Side-chain replacements in an antibody Fv against a YlxP-like protein

The target is the YlxP-like protein from Mahella.

Target sequence: MPVAVAMVEIAIPFAHSLKDKRHVVKGIIARLRNRFNVSVAEMEYMDIWQRAVLGIACISNDGKFANGEIDKAIDYIESGEGEYQVINIDVQIL

Starting Fv, with VH and VL each numbered sequentially: VH: EVQLQQPGPVLVKPGASVRMSCKASGYTFIFYTMNWVKQSHGKSLEWIGIIRSKKDRVKYNQKFKGKATLTVDTSSSTAYMELNSLTSEDSAVYYCTRIMLFDPDGKLVEYWGQGTSVTVSS VL: DVVLTQTPLSLPVNIGDQASISCKSTKSMLEGKGSGLLDWYLQKPGQSPQLLIYLVSKRASGVPDRFSGSGSGTDFTLKISRVEAEDLGVYYCFQLYGTFTFGSGTKLEIK

A model of the two together, with the target as the first chain:
């Protein structure tokens, strides 16, 4: 059963507080959940204001569909740069 | 094991173009980014750009727009960089690299190619 | 644009010495709980760069505890408590803000 997984690291260079970071990160997560067939969560750097790693997963009996949803989610994150910058992307099919 | 293989030194003439490769093994190439970095002799490292292995997702350092072109060939698991209109200022070592990765223990790890030395001489 | 200026440019040492390398940024890298957006790389002679320290103070996989990083705002420091021969090379600070920017470099060499 294919599972596509992405780890997307972002920088949030102007975050002055945990609240600033949470605003950015939770906004991204909410928009991803509303637009794509993905599970998404913050994975790393929980207590660091200027960085976050987002974990994104899609399970399907069709690996092409799972990879396609992950790719669309990543494209969405990249299109929304401004208050944050995408600094790395790592994708696997499990 | 992850490996990034780059060709050995090349000598090229001013005004020409050069295309260098970065052959990847030990991971599923189509799902990873690849970064390129320039190092001129006696100078610091410069980030050139990042390409997502899926086509058409390239982000360049503004300094290198128009100079460098990043592409991938997924069938051969190979990333490419082409430098055009070469001058002596393009003489450098060029690295491909996968940065900001997490190993199974959650620790940060990076992989770098050995570098390709480009010499532009008249 | 951000400029990362390292001092000194060359640092001659004897084996066993403590070494200290400074990196100054033209733009403040904001502190949160934990570390900012500054990394350190080591490039040994004839080798590719390798990540040494990330997030100001966290050691990368396989990096010995004689290496430590500190700093905040615009001023950052890398320290080596006891220099070994394998530590010789050029040290670069690196910032992820805006474009990816490397510092000017500090060559650690034997006196």
């Amino acid at each position: 059963m294919p599972v596509a997984v992405a780890m997307v690291e972002i920088a949030i260079p102007f975050a002055h507080s945990l609240k600033d970071k949470r605003h950015v990160v939770k906004g991204i997560i909410a928009r991803l959940r509303n637009r794509f067939n993905v599970s998404v969560a913050e994975m790393e750097y929980m207590d660091i204001w200027q960085r976050a790693v987002l974990g994104i997963a899609c399970i399907s009996n069709d690996g092409k569909f799972a990879n396609g949803e992950i790719d669309k989610a990543i494209d969405y994150i990249e299109s929304g740069e401004g208050e944050y910058q995408v600094i790395n992307i790592d994708v696997q099919i499990l | 094991e992850v490996q990034l293989q780059q060709p050995g030194p090349v000598l090229v003439k001013p005004g020409a173009s050069v295309r260098m490769s970065c052959k990847a093994s030990g991971y599923t190439f189509i799902f990873y980014t690849m970064n390129w970095v320039k190092q001129s002799h006696g100078k610091s490292l410069e980030w050139i750009g990042i390409i997502r292995s899926k086509k058409d997702r390239v982000k360049y350092n503004q300094k290198f727009k128009g100079k460098a072109t990043l592409t991938v060939d997924t069938s051969s698991s190979t990333a490419y960089m082409e430098l055009n209109s070469l001058t002596s200022e393009d003489s450098a070592v060029y690295y491909c690299t996968r940065i900001m990765l997490f190993d199974p223990d959650g620790k940060l790890v990076e992989y770098w190619g050995q570098g390709t030395s480009v010499t532009v001489s008249s | 644009d951000v400029v990362l200026t390292q001092t000194p440019l060359s640092l001659p040492v004897n084996i066993g010495d403590q070494a200290s390398i400074s990196c100054k940024s033209t733009k403040s890298m904001l502190e949160g709980k934990g570390s900012g957006l500054l990394d350190w790389y080591l490039q040994k002679p004839g080798q590719s760069p390798q990540l040494l320290i990330y997030l100001v103070s966290k050691r990368a996989s396989g990096v010995p505890d004689r290496f430590s990083g500190s700093g905040s705002g615009t001023d950052f420091t890398l320290k080596i408590s006891r220099v070994e021969a394998e530590d010789l090379g050029v040290y670069y600070c690196f910032q992820l803000y805006g474009t990816f920017t490397f510092g000017s470099g500090t060559k650690l060499e034997i006196k």

All structures and binding changes described here come from computational prediction, with nothing measured at the bench.

The first mutant replaces R with G at VH position 52, in CDR-H2. The arginine forms salt bridges with D71, D75 and E78 on a target helix and rests against I74. The replacement is predicted to impair binding. The model cannot place this mutant reliably, plausibly because glycine leaves the acidic helix without an important positive partner. The starting design remains the reference.

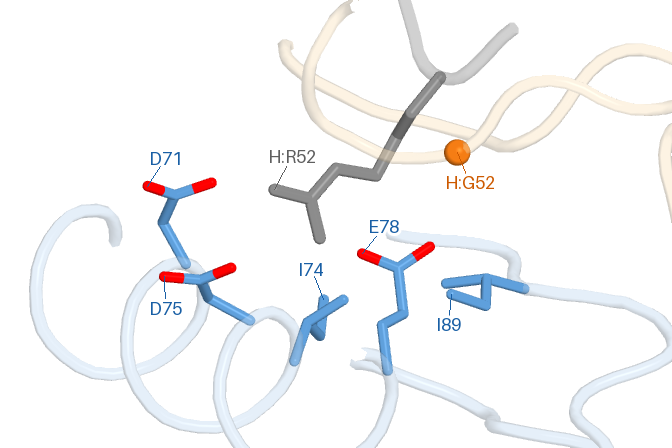
R to G at VH position 52 near target D71, I74, D75 and E78, with the old side chain in gray, the new residue in orange and the target's residues in blue. Each close-up shows one of several predicted models, with close polar atoms joined by dashes; some don't hold up in repeat predictions, and the text doesn't count them.

In CDR-L3, VL Y97 lies against the target loop residues P13 and F14. Changing Y to W at position 97 is predicted to improve binding. Tryptophan keeps the P13 contact but not the one with F14. Elsewhere, VL E31 gains a backbone hydrogen bond to target Q50, and VH F31 leaves target N67. The broader ring may cover the proline better, though the contacts alone do not settle this. This mutant becomes the reference.

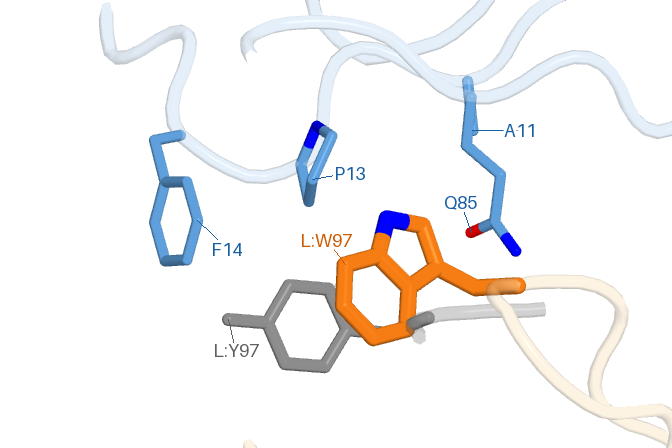
Y to W at VL position 97, beside target P13 and F14.

VH R57, in CDR-H2, makes a salt bridge with target E78 in this reference. With R to N at position 57, the complex is predicted to be strongly destabilized, and no dependable binding arrangement emerges. Asparagine is short and neutral, so it probably lacks both the reach and the charge to pair with the glutamate. The arginine stays.

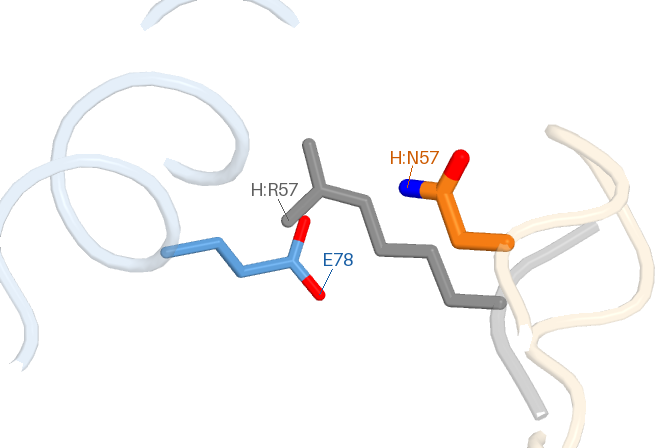
R to N at VH position 57, with target E78.

The next replacement is R to E at VH position 52, where the arginine now lies along target E78 and forms a salt bridge with it. Binding is predicted to be impaired. The glutamate touches target I89 but puts its negative charge close to E78, and the bond from VL E31 to target Q50 disappears. Together with the glycine result, this suggests that the site needs a positive charge, with repulsion an added liability here. The reference is unchanged.

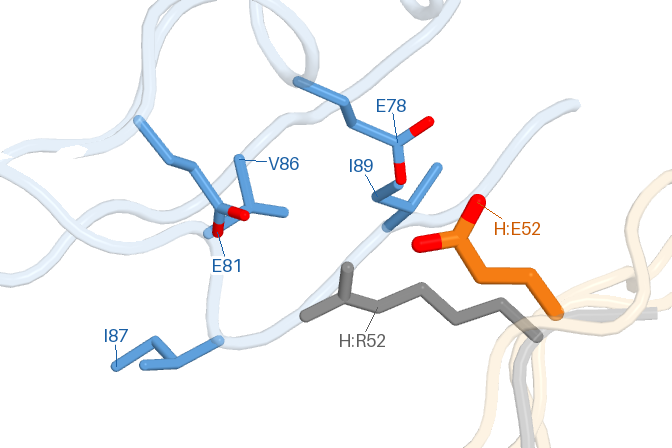
R to E at VH position 52, among target E78, E81, V86 and I89.

VH V58, also in CDR-H2, has no persistent contact with the target. A change from V to A at position 58 is predicted to impair binding severely, and the mutant's placement is uncertain. Target contacts do not explain this. The valine may support the loop that presents VH R57, and it is retained.

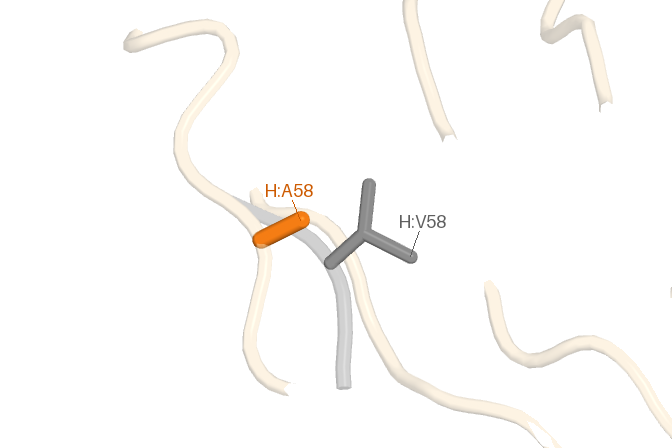
V to A at VH position 58, with no target residue near enough to be drawn.

Another mutant changes G to P at VL position 98, in CDR-L3, where the glycine backbone hydrogen-bonds to target Q85. This is predicted to destabilize the complex. Proline makes no lasting target contact, and VL L96 loses target I87, although VH L101 picks up target D90 and VL L30 picks up Q50. Proline has no backbone NH and restricts the turn, either of which could disturb the loop's fit. The glycine is kept.

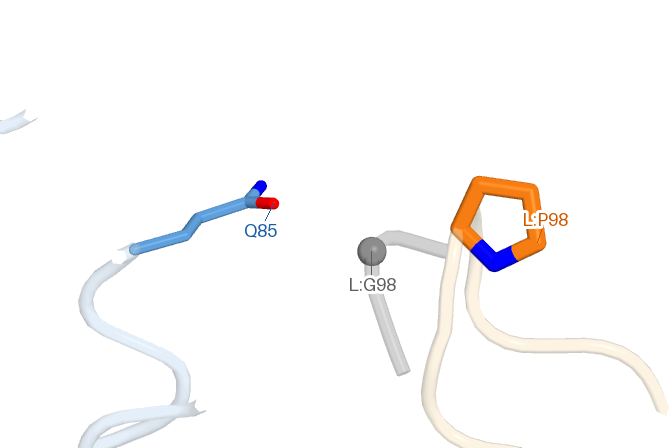
G to P at VL position 98, next to target Q85.

In CDR-H1, VH F29 rests on target Q92. Replacing F with R at position 29 is predicted to improve binding. Arginine hydrogen-bonds to target N67 and lies along V91, Q92 and I93. VH T33 gains packing against target N88, and VH R57 and R98 gain bonds to the target backbone at E78 and I89, respectively. VL E31 and G98 lose their bonds to target Q50 and Q85. A nonaromatic chain may let CDR-H1 settle better along this strand than the ring does. The mutant is adopted as the reference.

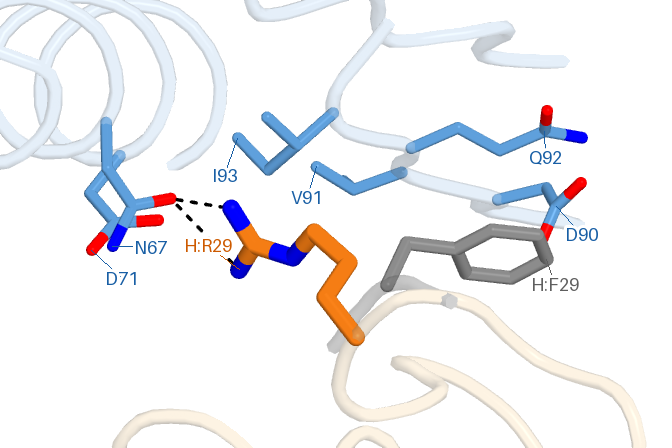
F to R at VH position 29, with target N67, V91, Q92 and I93.

The neighboring VH T28 hydrogen-bonds to the backbone of target I93. T to N at position 28 is predicted to leave binding about the same. The link to I93 now runs from backbone to backbone, and VH I30 also touches that residue. One polar link seems simply to stand in for another, and the replacement is not carried forward.

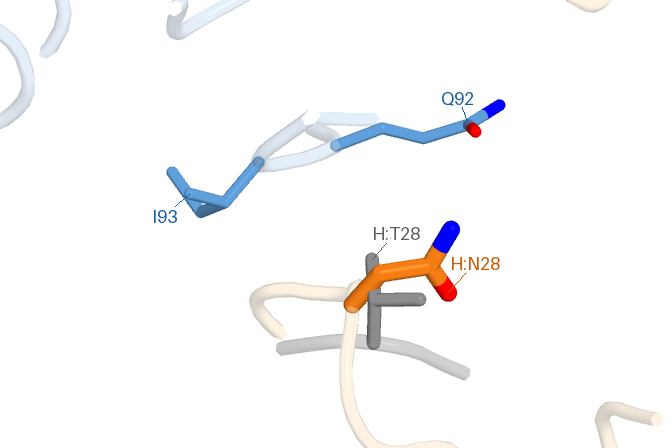
T to N at VH position 28, near target Q92 and I93.

VH T33 sits against target N88 and I89, hydrogen-bonding to N88 and to the I89 backbone. The mutant with T to L at position 33 is predicted to destabilize the complex. Leucine keeps only the packing on I89. VH I30 gains target I93, but VH R57 loses its bond to the target E78 backbone and VL L96 no longer lies against target R51. The threonine hydroxyl probably satisfies polar groups on the strand that a larger hydrocarbon cannot. Threonine stays.

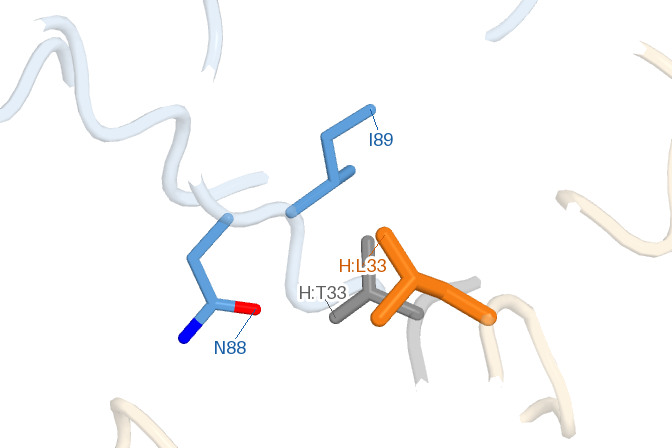
T to L at VH position 33, against target N88 and I89.

In CDR-L1, VL S35 makes no regular contact with the target. Changing S to Y at position 35 has no clear predicted effect on binding. The tyrosine only grazes target I48, while VL L37 loses that residue and VH T28 gains a backbone-to-backbone bond with target I93. The ring apparently buries too little surface to help, and the reference stands.

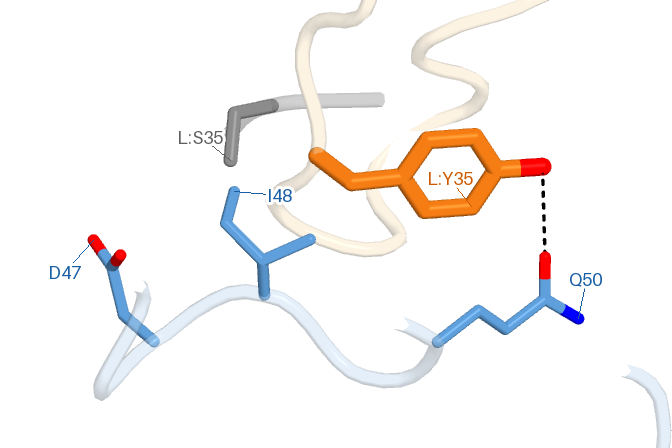
S to Y at VL position 35, near target D47, I48 and Q50.

A further mutant changes T to I at VH position 28, whose threonine bonds to the target I93 backbone. Predicted binding is essentially unchanged. Isoleucine keeps no consistent target contact, which suggests that the bond is dispensable and the position tolerant. The reference keeps its threonine.

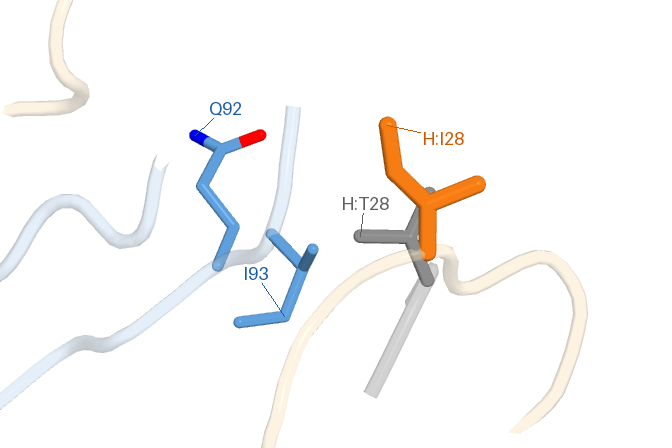
T to I at VH position 28, near target Q92 and I93.

VL K27, in CDR-L1, has no sustained contact with the target. With K to F at position 27, the predicted stability of the complex stays about level. Phenylalanine settles onto target P13 and F14. However, packing of VH T33 on target N88 and of VL L37 on I48 is lost, as is the bond from VH R57 to the E78 backbone. These losses may cancel the new hydrophobic contact, and the replacement is set aside.

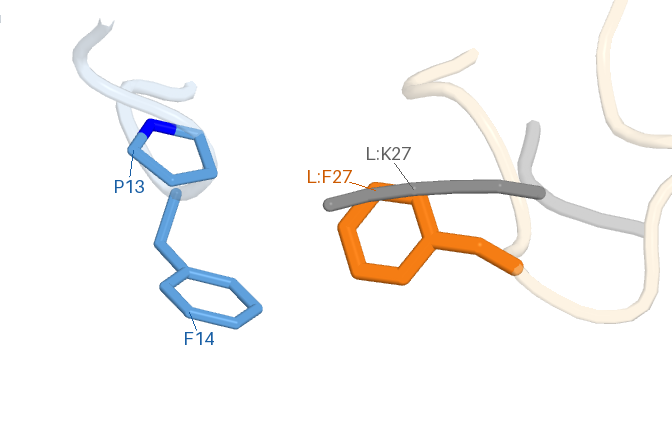
K to F at VL position 27, beside target P13 and F14.

In CDR-H3, VH L101 leans on target N88. Replacing L with T at position 101 is predicted to impair binding. Threonine hydrogen-bonds to target D90, and VL G98 regains target Q85, but VL L37 loses I48 and VL L96 loses its packing and backbone bond with R51. The leucine's nonpolar bulk may help seat both chains in a way that the new polar contact cannot. The reference is unchanged.

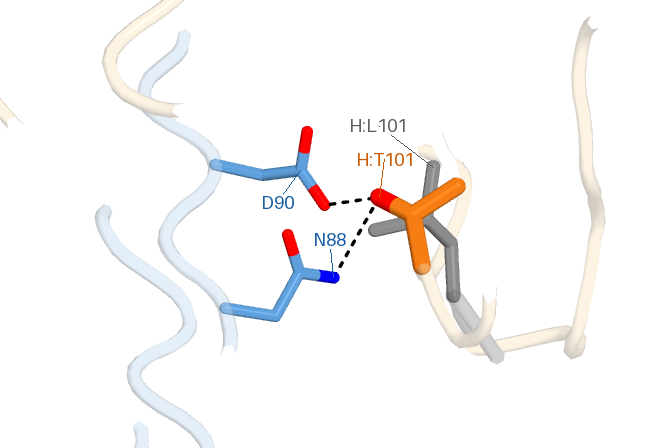
L to T at VH position 101, with target N88 and D90.

VH R29 in the reference bonds to target N67 and lies along V91, Q92 and I93. R to L at position 29 is predicted to stabilize the complex. Leucine sits against target D90 and Q92, so neither the positive charge nor the N67 bond appears necessary. A compact aliphatic chain may fit this strand better than either phenylalanine or arginine. This mutant becomes the reference.

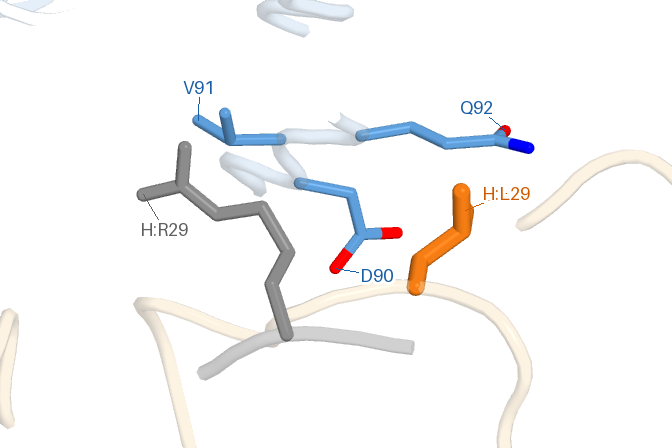
R to L at VH position 29 with target D90, V91 and Q92, the previous binder overlaid on the new pose.

VH Y32, in CDR-H1, covers target I89 and V91 and pairs its backbone with that of I89. A change from Y to H at position 32 is predicted to impair binding. Histidine only brushes I89, and VH T33 also loses its bond to the I89 backbone. The smaller, more polar ring probably covers these hydrophobic residues poorly and loosens the pairing with the strand. Tyrosine is retained.

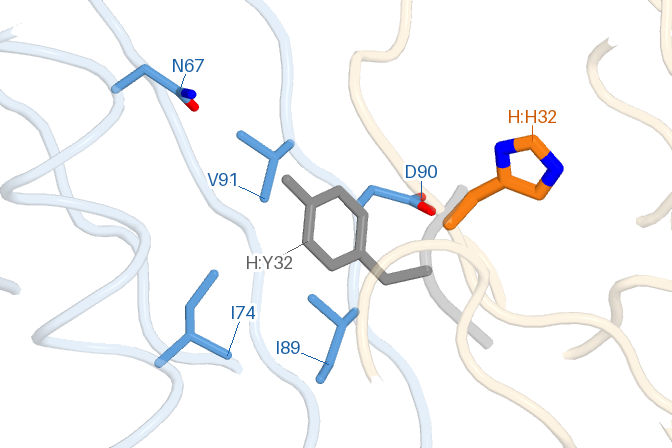
Y to H at VH position 32, near target I89, D90 and V91.

VL L37, in CDR-L1, nestles against target I48, Q50 and R51. With L to D at position 37, a large destabilization of the complex is predicted. Aspartate forms a salt bridge with R51 but gives up the leucine's packing. VL L55 gains contact with R51, while VL L96 loses its backbone bond to it. The ion pair probably cannot repay the lost nonpolar contact and the cost of drawing a charge out of water. Leucine stays.

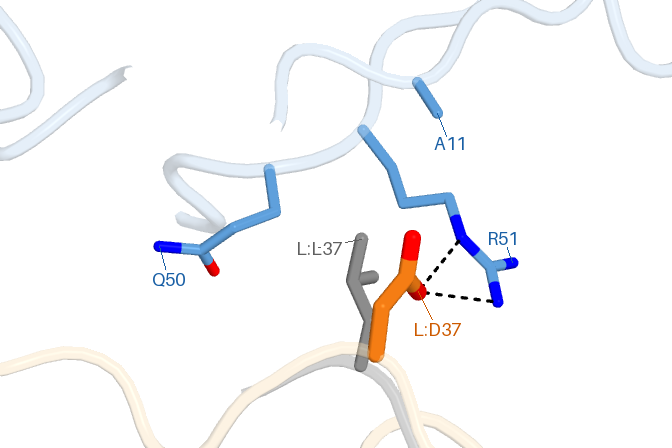
L to D at VL position 37 near target Q50 and R51, the previous binder overlaid on the new pose.

In CDR-H3, VH M100 uses its backbone to hydrogen-bond with target N88. M to S at position 100 is predicted to make little difference to binding. Serine has only a glancing contact with target D90. VH L101 gains target M7, E9 and I89, whereas VH F102 loses E44 and Y45 and VL L37 loses I48. The loop appears to trade one set of contacts for a comparable one, and the reference stands.

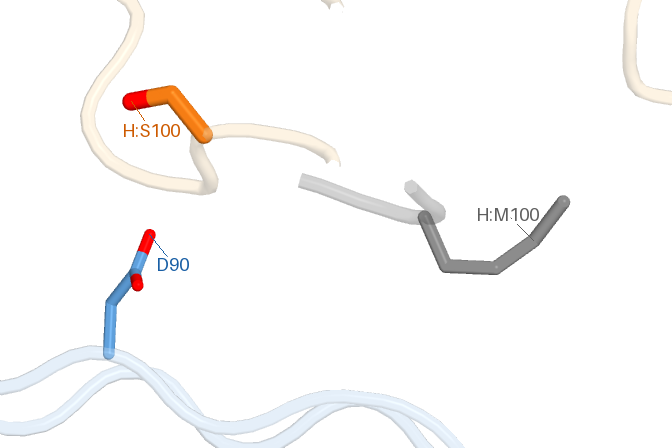
M to S at VH position 100 near target D90, the previous binder overlaid on the new pose.

VL K58, in CDR-L2, has no stable contact with the target. Changing K to R at position 58 is predicted to impair binding. Arginine forms a salt bridge with target D47, so the contacts do not account for the decline, although an ion pair exposed to water often adds little. The lysine is kept.

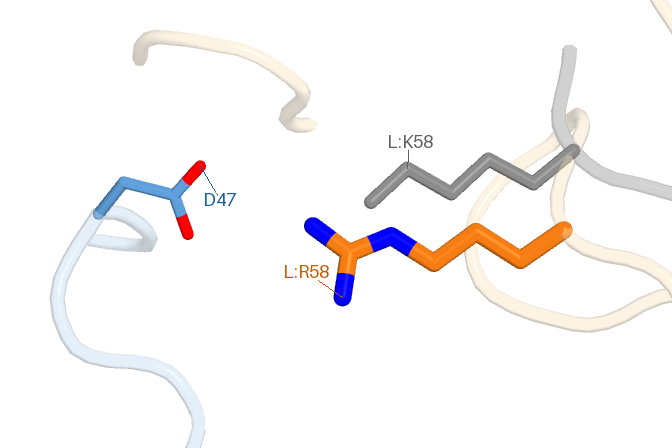
K to R at VL position 58, with target D47.

The best design overall carries Y to W at VL position 97 and F to L at VH position 29, the latter reached by way of arginine. It is predicted to bind much better than the starting Fv, with moderate confidence in the modelled interface.

Final Fv: VH: EVQLQQPGPVLVKPGASVRMSCKASGYTLIFYTMNWVKQSHGKSLEWIGIIRSKKDRVKYNQKFKGKATLTVDTSSSTAYMELNSLTSEDSAVYYCTRIMLFDPDGKLVEYWGQGTSVTVSS VL: DVVLTQTPLSLPVNIGDQASISCKSTKSMLEGKGSGLLDWYLQKPGQSPQLLIYLVSKRASGVPDRFSGSGSGTDFTLKISRVEAEDLGVYYCFQLWGTFTFGSGTKLEIK

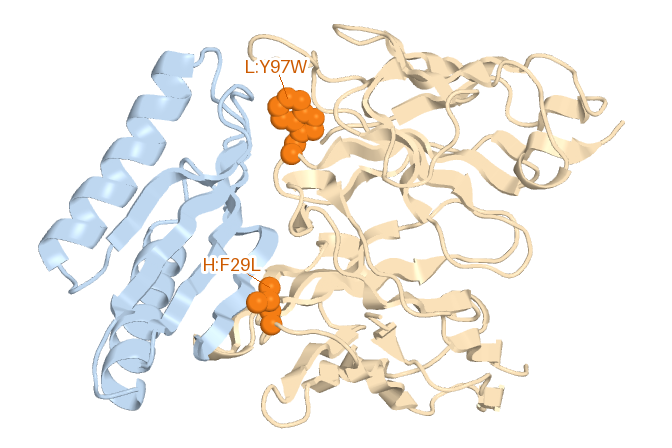
The whole final complex, with the target in pale blue, the binder in pale orange and the side chains that differ from the start as orange spheres.

For this target, the predictions favor a binder that follows the strand from N88 to Q92, combining backbone hydrogen bonds with close side-chain packing. That calls for an aliphatic residue at VH 29, a large aromatic ring at VH 32, a small hydroxyl side chain at VH 33 and nonpolar bulk at VH 101. Facing the acidic surface around target E78, they favor arginine at VH 52 and 57, with valine kept at VH 58. In VL, they favor leucine at 37 against target I48, Q50 and R51, tryptophan at 97 against target P13, and glycine over proline at 98. VH 28 and 100 and VL 27 and 35 tolerate the replacements tried, without predicted gain.

The predictions argue against removing or reversing the positive charges in CDR-H2, and against exchanging established packing for an isolated hydrogen bond or salt bridge. They also advise care at positions that do not touch the target, since even conservative replacements there can lower predicted binding.